# Shaping a nanobody against a ribosomal protein

The target was a ribosomal protein from Ecdysozoa, possibly a single domain of it. Its binding site combined helices, loops and a strand residue, with hydrophobic side chains lying among polar and charged ones. The binder was a nanobody of 114 residues. All structures and binding effects were computed, not measured.

Target sequence: MKVCVLGDQQHCDEANTCGIPCMNADDLKKLNKNKKLIKKLAKGYDAFLASEALIKQIPRILGPGLNKAGKFPSVVSHSESLAAKVEEIRSTIKFQMKKVSAYRIIRH

Starting nanobody: DVQLQESGGGLVQAGGSLRLSCAASGSTLSDLYAGWWRQAPGKEREFVARINFIGSTYLADSVKGRFTISIDSAENTLALQMNRLKPEDTAVYYCFAYADRIYWGQGTQVTVSS

Here is the predicted structure of the unmutated complex.
Amino acid sequence: MKVCVLGDQQHCDEANTCGIPCMNADDLKKLNKNKKLIKKLAKGYDAFLASEALIKQIPRILGPGLNKAGKFPSVVSHSESLAAKVEEIRSTIKFQMKKVSAYRIIRH
Amino acid sequence: DVQLQESGGGLVQAGGSLRLSCAASGSTLSDLYAGWWRQAPGKEREFVARINFIGSTYLADSVKGRFTISIDSAENTLALQMNRLKPEDTAVYYCFAYADRIYWGQGTQVTVSS
Repeated sequence: MKVCVLGDQQHCDEANTCGIPCMNADDLKKLNKNKKLIKKLAKGYDAFLASEALIKQIPRILGPGLNKAGKFPSVVSHSESLAAKVEEIRSTIKFQMKKVSAYRIIRH
Repeated sequence: DVQLQESGGGLVQAGGSLRLSCAASGSTLSDLYAGWWRQAPGKEREFVARINFIGSTYLADSVKGRFTISIDSAENTLALQMNRLKPEDTAVYYCFAYADRIYWGQGTQVTVSS
């Protein structure tokens, strides 16, 4: 389960020390309107988290790319542990996959 | 399958420089999230630096201004240039790459003498 953080500086600092892939606001601006890079981002990860500070900017910067892929980010606040939020998302997706016929692929 | 091989470690005096290299096979590093961690004796692993697929770099506060991370796309190698080395930089340095999963190299020893 690959999660990427679209984070302000504090969340990106936390993500890097936890080994969680991240992109900051400047990174997102470099993706602006570049459909190939936005598609590569969307394909490279299963889920996204976004800082509260960035969530409203994401549609303007990334356009429909993540939304079209069904991967619009979940919000994370500074009062939450980033690692705990990532595990929450993994558990939610794992629960959803448990309801479908591919359920036993998740069990190792 | 991704394989990573570190090189360039060794013994250096404080204030000196070393350049670590990580050769990759089975994947193109410039498409990946990749970087370096280190582990000193008796300590937990510590994040050092990483570079993402758009070339954006991030370095830990303890190494900012002294270390530089880069990718040589032609050689498919990840580099860590370490300047103004301190004894506290002594550690085994591991490269990593985030492809279908996290892949790790075997590590290269860096020892900084006072």

Numbering runs sequentially along each chain, without an antibody scheme. Every swap was made in the nanobody, and each variant was compared with the reference, the best design up to that point.

## 1. F53L and S56N

In CDR2, Phe53 rested against the target's Met23, Leu37, Lys40 and Leu41, while Ser56 hydrogen-bonded to its Asp27. The binder with F53L and S56N was predicted to roughly match the reference, which stayed in place.

Leu53 met the target's Lys40 and Tyr45, and Asn56 touched Asp27 without the hydrogen bond. New links, including a salt bridge from the binder's Arg50 to Asp27, may have offset the losses.

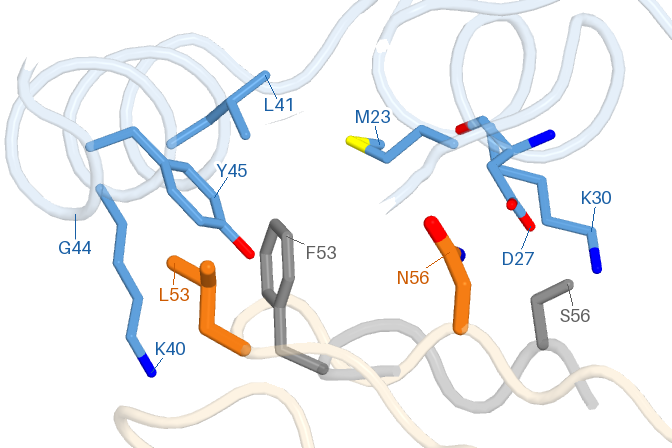
F53L and S56N near the target's Met23, Asp27, Lys40 and Tyr45, with old side chains gray, new ones orange and target residues blue. Throughout, dashed lines are the polar contacts of just the one model drawn; the discussion ignores those that don't recur across predictions.

## 2. A34T and Y58W

Ala34 in CDR1 had no lasting target contact. Tyr58 in CDR2 lay against the target's Asp13 and Asn16, hydrogen-bonding to the former. Once A34T and Y58W were introduced, the modelled binder became neither appreciably tighter nor weaker, and neither swap was kept.

Trp58 retained only Asn16, and Thr34 still made no steady contact. The hydrogen bond to Asp13 seemed dispensable.

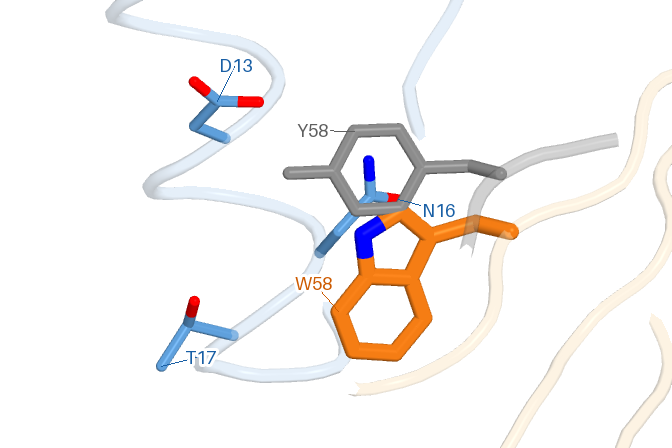
Y58W beside the target's Asp13, Asn16 and Thr17.

## 3. Y58W and Y98L

Y58W returned with a swap at Tyr98 in CDR3, which touched the target's Lys2 and Pro21. Put simply, the pair made this binder stick more tightly in the prediction, and it became the reference.

Trp58 again met Asn16, Leu98 kept Lys2, and the binder's framework Phe47 reached the target's Gly19. Comparison with variant 2 suggested that the smaller leucine helped, although A34T also differed between them.

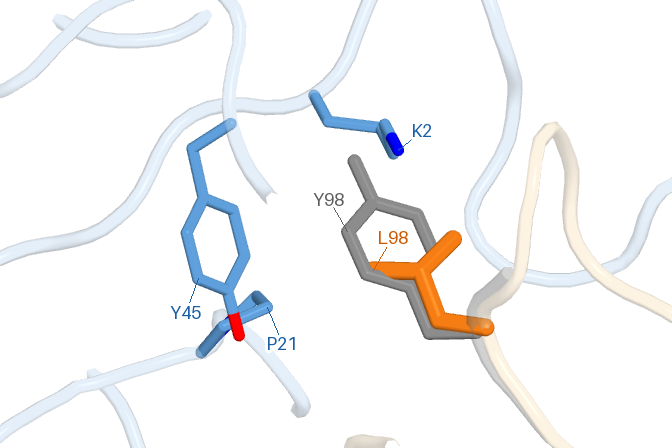
Y98L near the target's Lys2, Pro21 and Tyr45, with the old binder laid onto the new pose.

## 4. D31E and I54D

Asp31 in CDR1 formed a salt bridge with the target's Lys40. Ile54 in CDR2 nestled against its Met23, Asp27 and Lys30. Given D31E and I54D, the variant was expected to fall far short of the reference.

No reliable binding arrangement emerged. Glutamate preserved the charge at 31, so the likelier problem was Asp54, which replaced a hydrophobic group with a negative charge beside the target's Asp27.

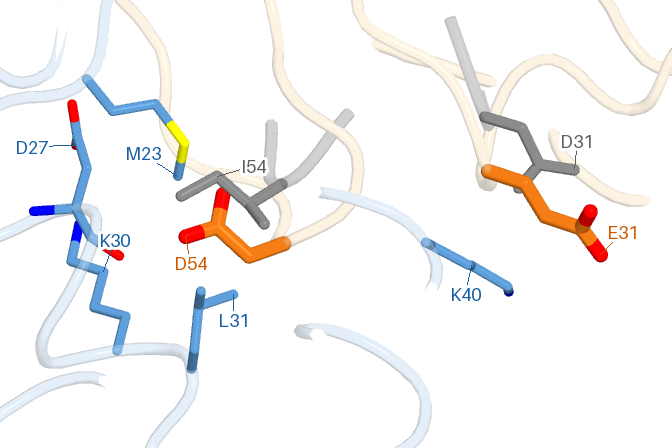
I54D and D31E with the target's Met23, Asp27, Lys30 and Lys40.

## 5. D31G, F53G and L98D

These swaps replaced Asp31, paired with the target's Lys40; Phe53, now against its Met23, Leu31, Lys40 and Leu41; and Leu98, against its Lys2. The binder with all three was predicted to underperform the reference badly.

It could not be placed with confidence. Removing a salt bridge and two hydrophobic side chains together probably left too little to hold the interface.

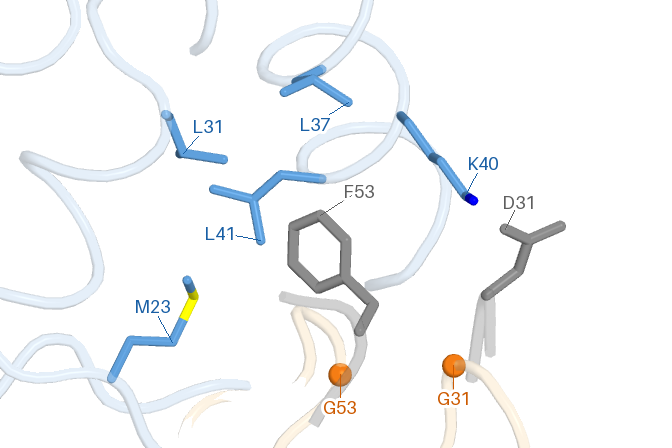
F53G and D31G near the target's Met23, Leu31, Lys40 and Leu41.

## 6. Y33D and F53M

Tyr33 in CDR1 leaned on the target's Pro21, and Phe53 covered the hydrophobic patch around its Met23 and Leu41. Once Y33D and F53M were introduced, the design became a weaker binder in the model.

The pose shifted. Asp33 gained a hydrogen bond to the target's Cys22 backbone and Met53 reached Tyr45, but the binder's Leu98 and Ala99 both let go of Lys2. The two rings may have helped set the binding angle.

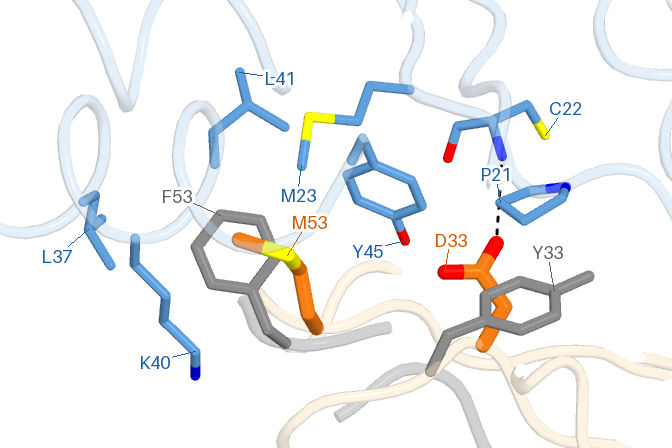
F53M and Y33D among the target's Pro21, Cys22, Met23 and Tyr45.

## 7. F53Y and D100G

Phe53 sat in the same patch, while Asp100 in CDR3 only grazed the target's Lys2. F53Y with D100G made the binder stick far less tightly, by prediction.

Tyr53 added a hydrogen bond to the target's Leu37 backbone, but the pose moved, breaking bonds from the binder's Asn52 to Asp27 and from its Ala99 backbone to Lys2. Glycine may have loosened CDR3.

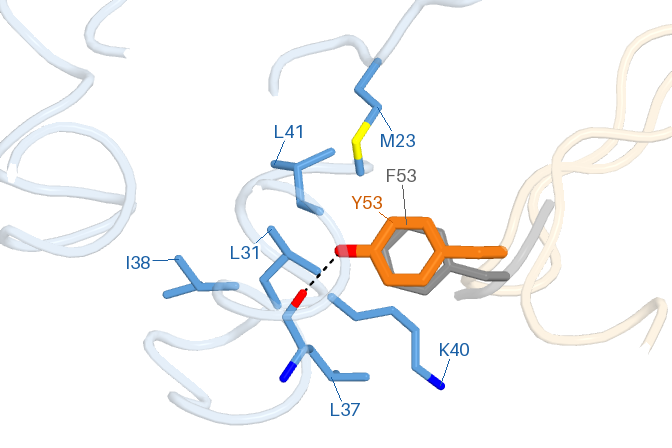
F53Y beside the target's Met23, Leu37, Lys40 and Leu41.

## 8. D31G and R50Y

Asp31 paired with the target's Lys40, and Arg50 in CDR2 hydrogen-bonded to its Asn16. Given D31G and R50Y, the variant was expected to bind far worse than the reference.

No dependable complex resulted. The lost salt bridge, a rigid ring crowding Asn16, or both could have been responsible.

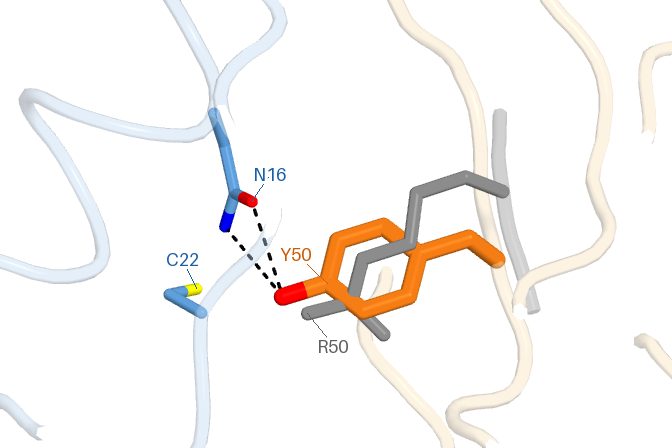
R50Y near the target's Asn16 and Cys22.

## 9. I54V and D100P

Ile54 contacted the target's Met23, Asp27 and Lys30, and Asp100 brushed its Lys2. The binder with I54V and D100P underperformed the reference by a wide predicted margin.

Val54 kept those partners and added the target's Leu31. However, the pose shifted and the binder's Ala99 lost its backbone bond to Lys2, as in variant 7. This suggested that Asp100 supported the shape of CDR3.

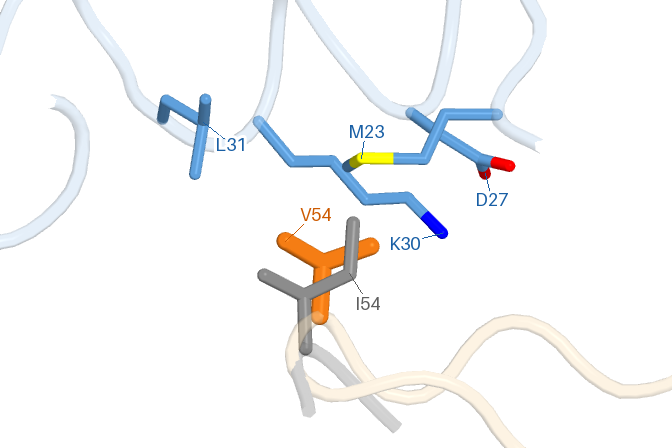
I54V with the target's Met23, Asp27, Lys30 and Leu31.

## 10. F53M, L98I and A99S

Phe53 covered the hydrophobic patch, Leu98 touched the target's Lys2, and Ala99 bonded to Lys2 through the backbone. Once F53M, L98I and A99S were introduced, the design became a much weaker binder in the calculation.

Met53 held only the target's Lys40 and Leu41, Ile98 traded Lys2 for Pro21, and Ser99 kept the backbone bond. Thinner coverage of the patch may have contributed, despite contacts gained elsewhere.

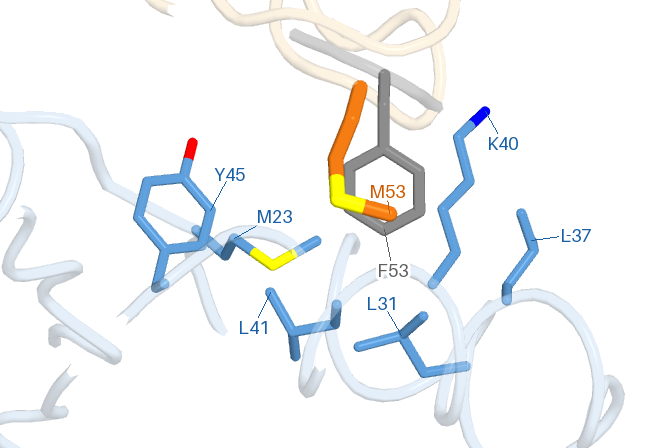
F53M near the target's Met23, Leu31, Lys40 and Leu41.

## 11. F53L and I54G

Phe53 and Ile54 flanked the target's Met23, together reaching from its Asp27 to Leu41. Put simply, F53L and I54G made the modelled binder stick far less tightly.

Its position on the target was unresolved. Since Leu53 had been tolerated in variant 1, losing the isoleucine side chain was the likelier cause.

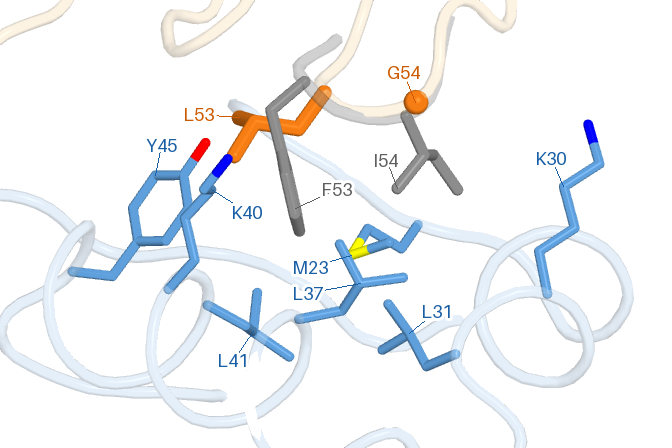
F53L and I54G laid onto the earlier pose, near the target's Met23, Lys30, Leu31 and Leu41.

## 12. N52K and D100Q

Asn52 in CDR2 hydrogen-bonded to the target's Asp27, and Asp100 lay at the fringe of its Lys2. Given N52K and D100Q, the variant was expected to fall well below the reference.

No trustworthy placement was found. Lysine complemented Asp27 in charge but may have been too long, and replacing Asp100 could again have disturbed CDR3.

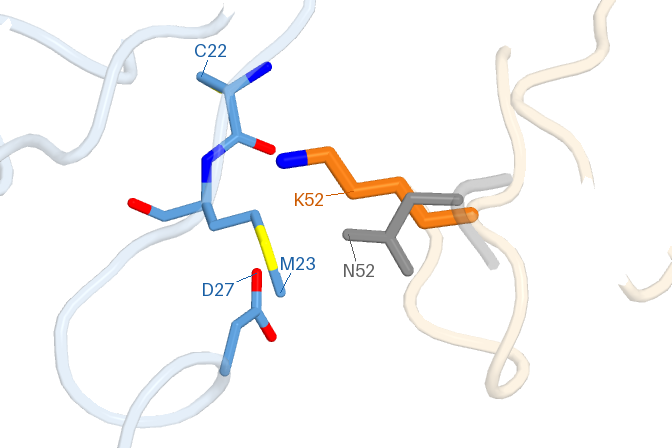
N52K laid onto the earlier pose, beside the target's Cys22, Met23 and Asp27.

## 13. F53W and L98F

Phe53 occupied the hydrophobic patch, and Leu98 rested on the target's Lys2. The binder with F53W and L98F was predicted to underperform the reference.

Trp53 added the target's Leu37, Phe98 added Pro21, and the binder's Tyr33 reached Asn16 and Ile20. These richer contacts did not explain the decline.

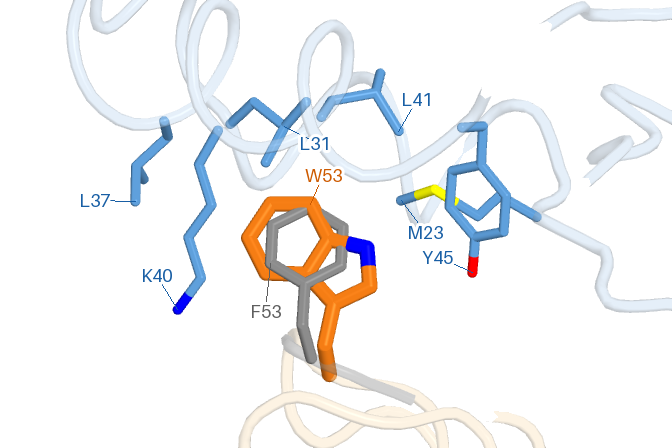
F53W among the target's Met23, Leu31, Leu37, Lys40 and Leu41.

## 14. R50S, F53Y and A99Q

Arg50 bonded to the target's Asn16, Phe53 filled the patch, and Ala99 held Lys2 through the backbone. Once R50S, F53Y and A99Q were introduced, the design became a tighter predicted binder and the new reference.

Ser50 and Gln99 preserved those bonds, while Tyr53 bonded to the target's Leu37 backbone. The binder's Tyr33 gained Asn16 and Ile20, and its Trp37 met Thr17. Serine may have allowed a closer approach, and unlike in variant 7, tyrosine came with the Lys2 bond intact. No single swap could be credited.

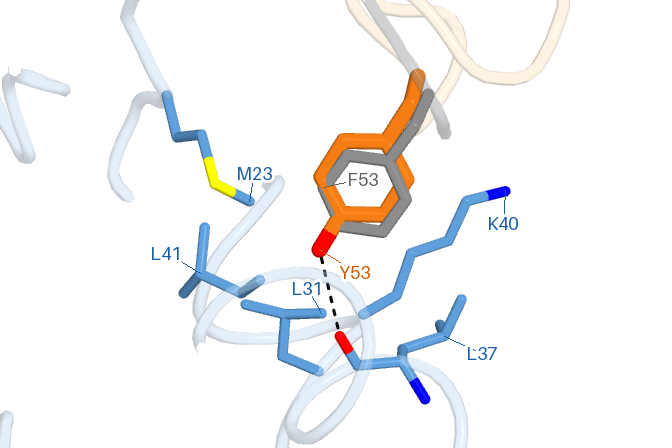
F53Y with the target's Met23, Leu37, Lys40 and Leu41.

## 15. S50Y and S56F

Ser50 and Ser56 hydrogen-bonded to the target's Asn16 and Asp27, respectively. S50Y and S56F together made the binder stick much less tightly in the model.

No convincing complex formed. Bulky rings probably crowded these polar spots, echoing the result with Tyr50 in variant 8.

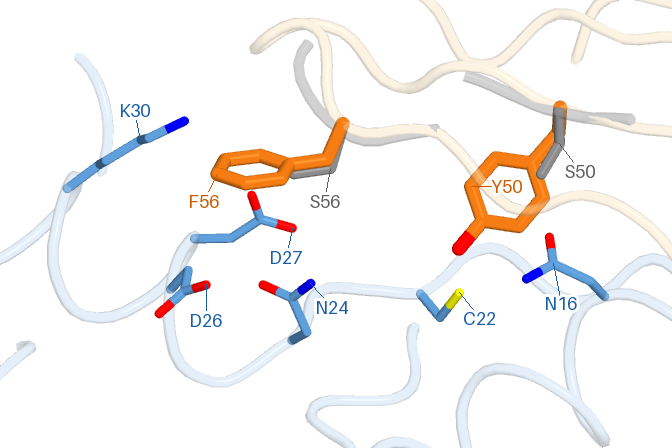
S56F and S50Y laid onto the earlier pose, near the target's Asn16, Asn24 and Asp27.

## 16. I54K and L98Y

Ile54 now touched the target's Met23, Asp27, Lys30, Leu31 and Leu37, while Leu98 met its Lys2 and Pro21. Given I54K and L98Y, the variant was expected to trail the reference by far.

Its binding mode was uncertain. Lys54 would have put charge among hydrophobic residues and near the target's Lys30, while Tyr98 reversed a swap from variant 3.

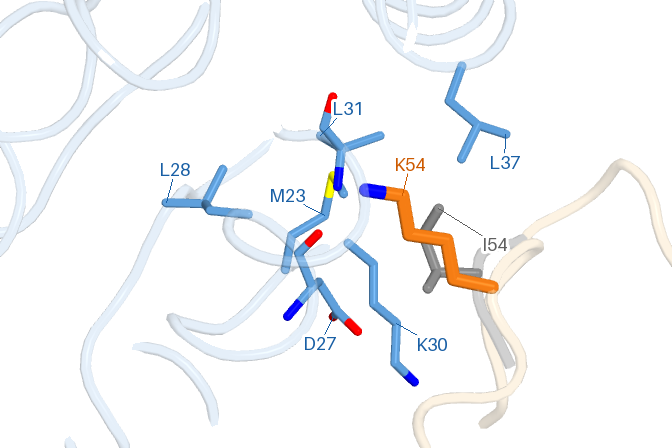
I54K laid onto the earlier pose, among the target's Met23, Asp27, Lys30, Leu31 and Leu37.

## 17. Y53L and I54R

Tyr53 lay against the target's Met23, Lys40 and Leu41 and bonded to its Leu37 backbone, with Ile54 covering the adjoining surface. The binder with Y53L and I54R was predicted to underperform the reference severely.

The model settled on no clear arrangement. Leucine could not supply the hydroxyl bond, and arginine presumably suited the hydrophobic surface no better than lysine had.

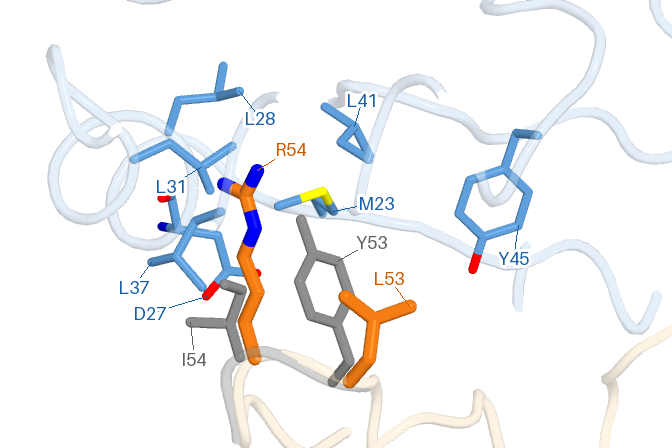
Y53L and I54R laid onto the earlier pose, near the target's Met23, Asp27, Leu37 and Leu41.

## 18. A34T and F96N

Neither Ala34 in CDR1 nor Phe96 in CDR3 touched the target consistently. Once A34T and F96N were introduced, the design became a tighter binder by prediction, and both swaps were kept.

Neither new residue made steady contact. The binder's Tyr33 traded the target's Ile20 for Cys22, and its Trp37 traded Thr17 for Gly19. These small changes did not explain the gain, which may have come from altered loop support.

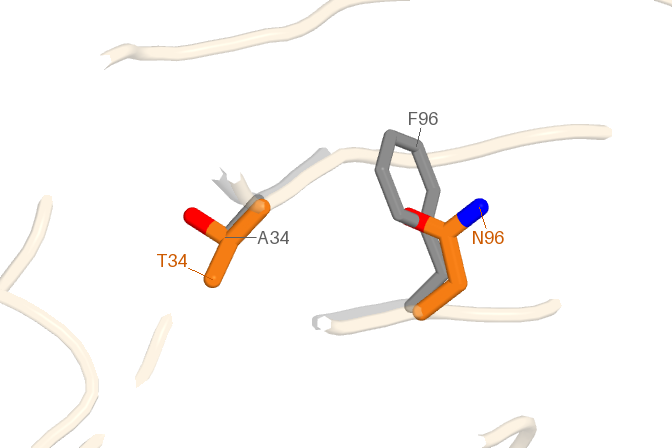
A34T and F96N, with no target residue close enough to be drawn.

## What this target wants from a binder

Variant 18 was the best design, carrying A34T, R50S, F53Y, Y58W, F96N, Y98L and A99Q. It was predicted to bind far better than the starting nanobody, with a confidently modelled interface.

Final nanobody: DVQLQESGGGLVQAGGSLRLSCAASGSTLSDLYTGWWRQAPGKEREFVASINYIGSTWLADSVKGRFTISIDSAENTLALQMNRLKPEDTAVYYCNALQDRIYWGQGTQVTVSS

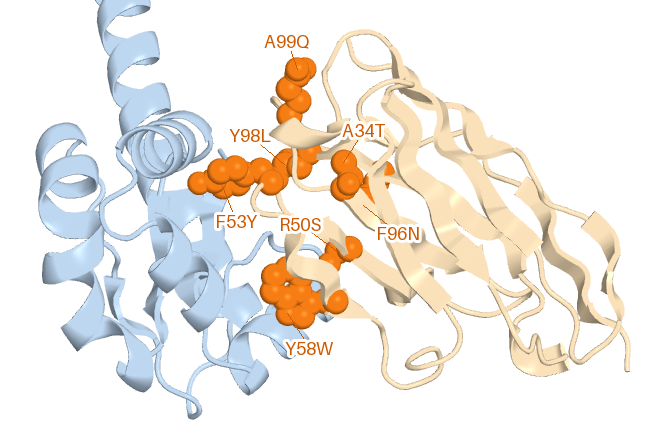
The final complex, with the target pale blue, the binder pale orange and side chains that differ from the start as orange spheres.

The predictions favored a hydrophobic CDR2 core, with Tyr53 and Ile54 covering the target's Met23, Leu37 and Leu41 and the tyrosine bonding to the Leu37 backbone. Around it they favored small polar side chains: Ser50 for the target's Asn16, and Asn52 and Ser56 for its Asp27. The binder's aromatic Tyr33 and Trp58 covered the region around Asn16 and Cys22, helped by framework Trp37 and Phe47. At the edges, the binder's Asp31 paired with the target's Lys40, while Leu98 and the Gln99 backbone held its Lys2.

The predictions disfavored variants with charge or glycine at binder position 54, tyrosine at 50, methionine at 53, or any tested replacement of Asp100. Because swaps always came in groups, these preferences remained inferences, and additional contacts alone did not guarantee better predicted binding.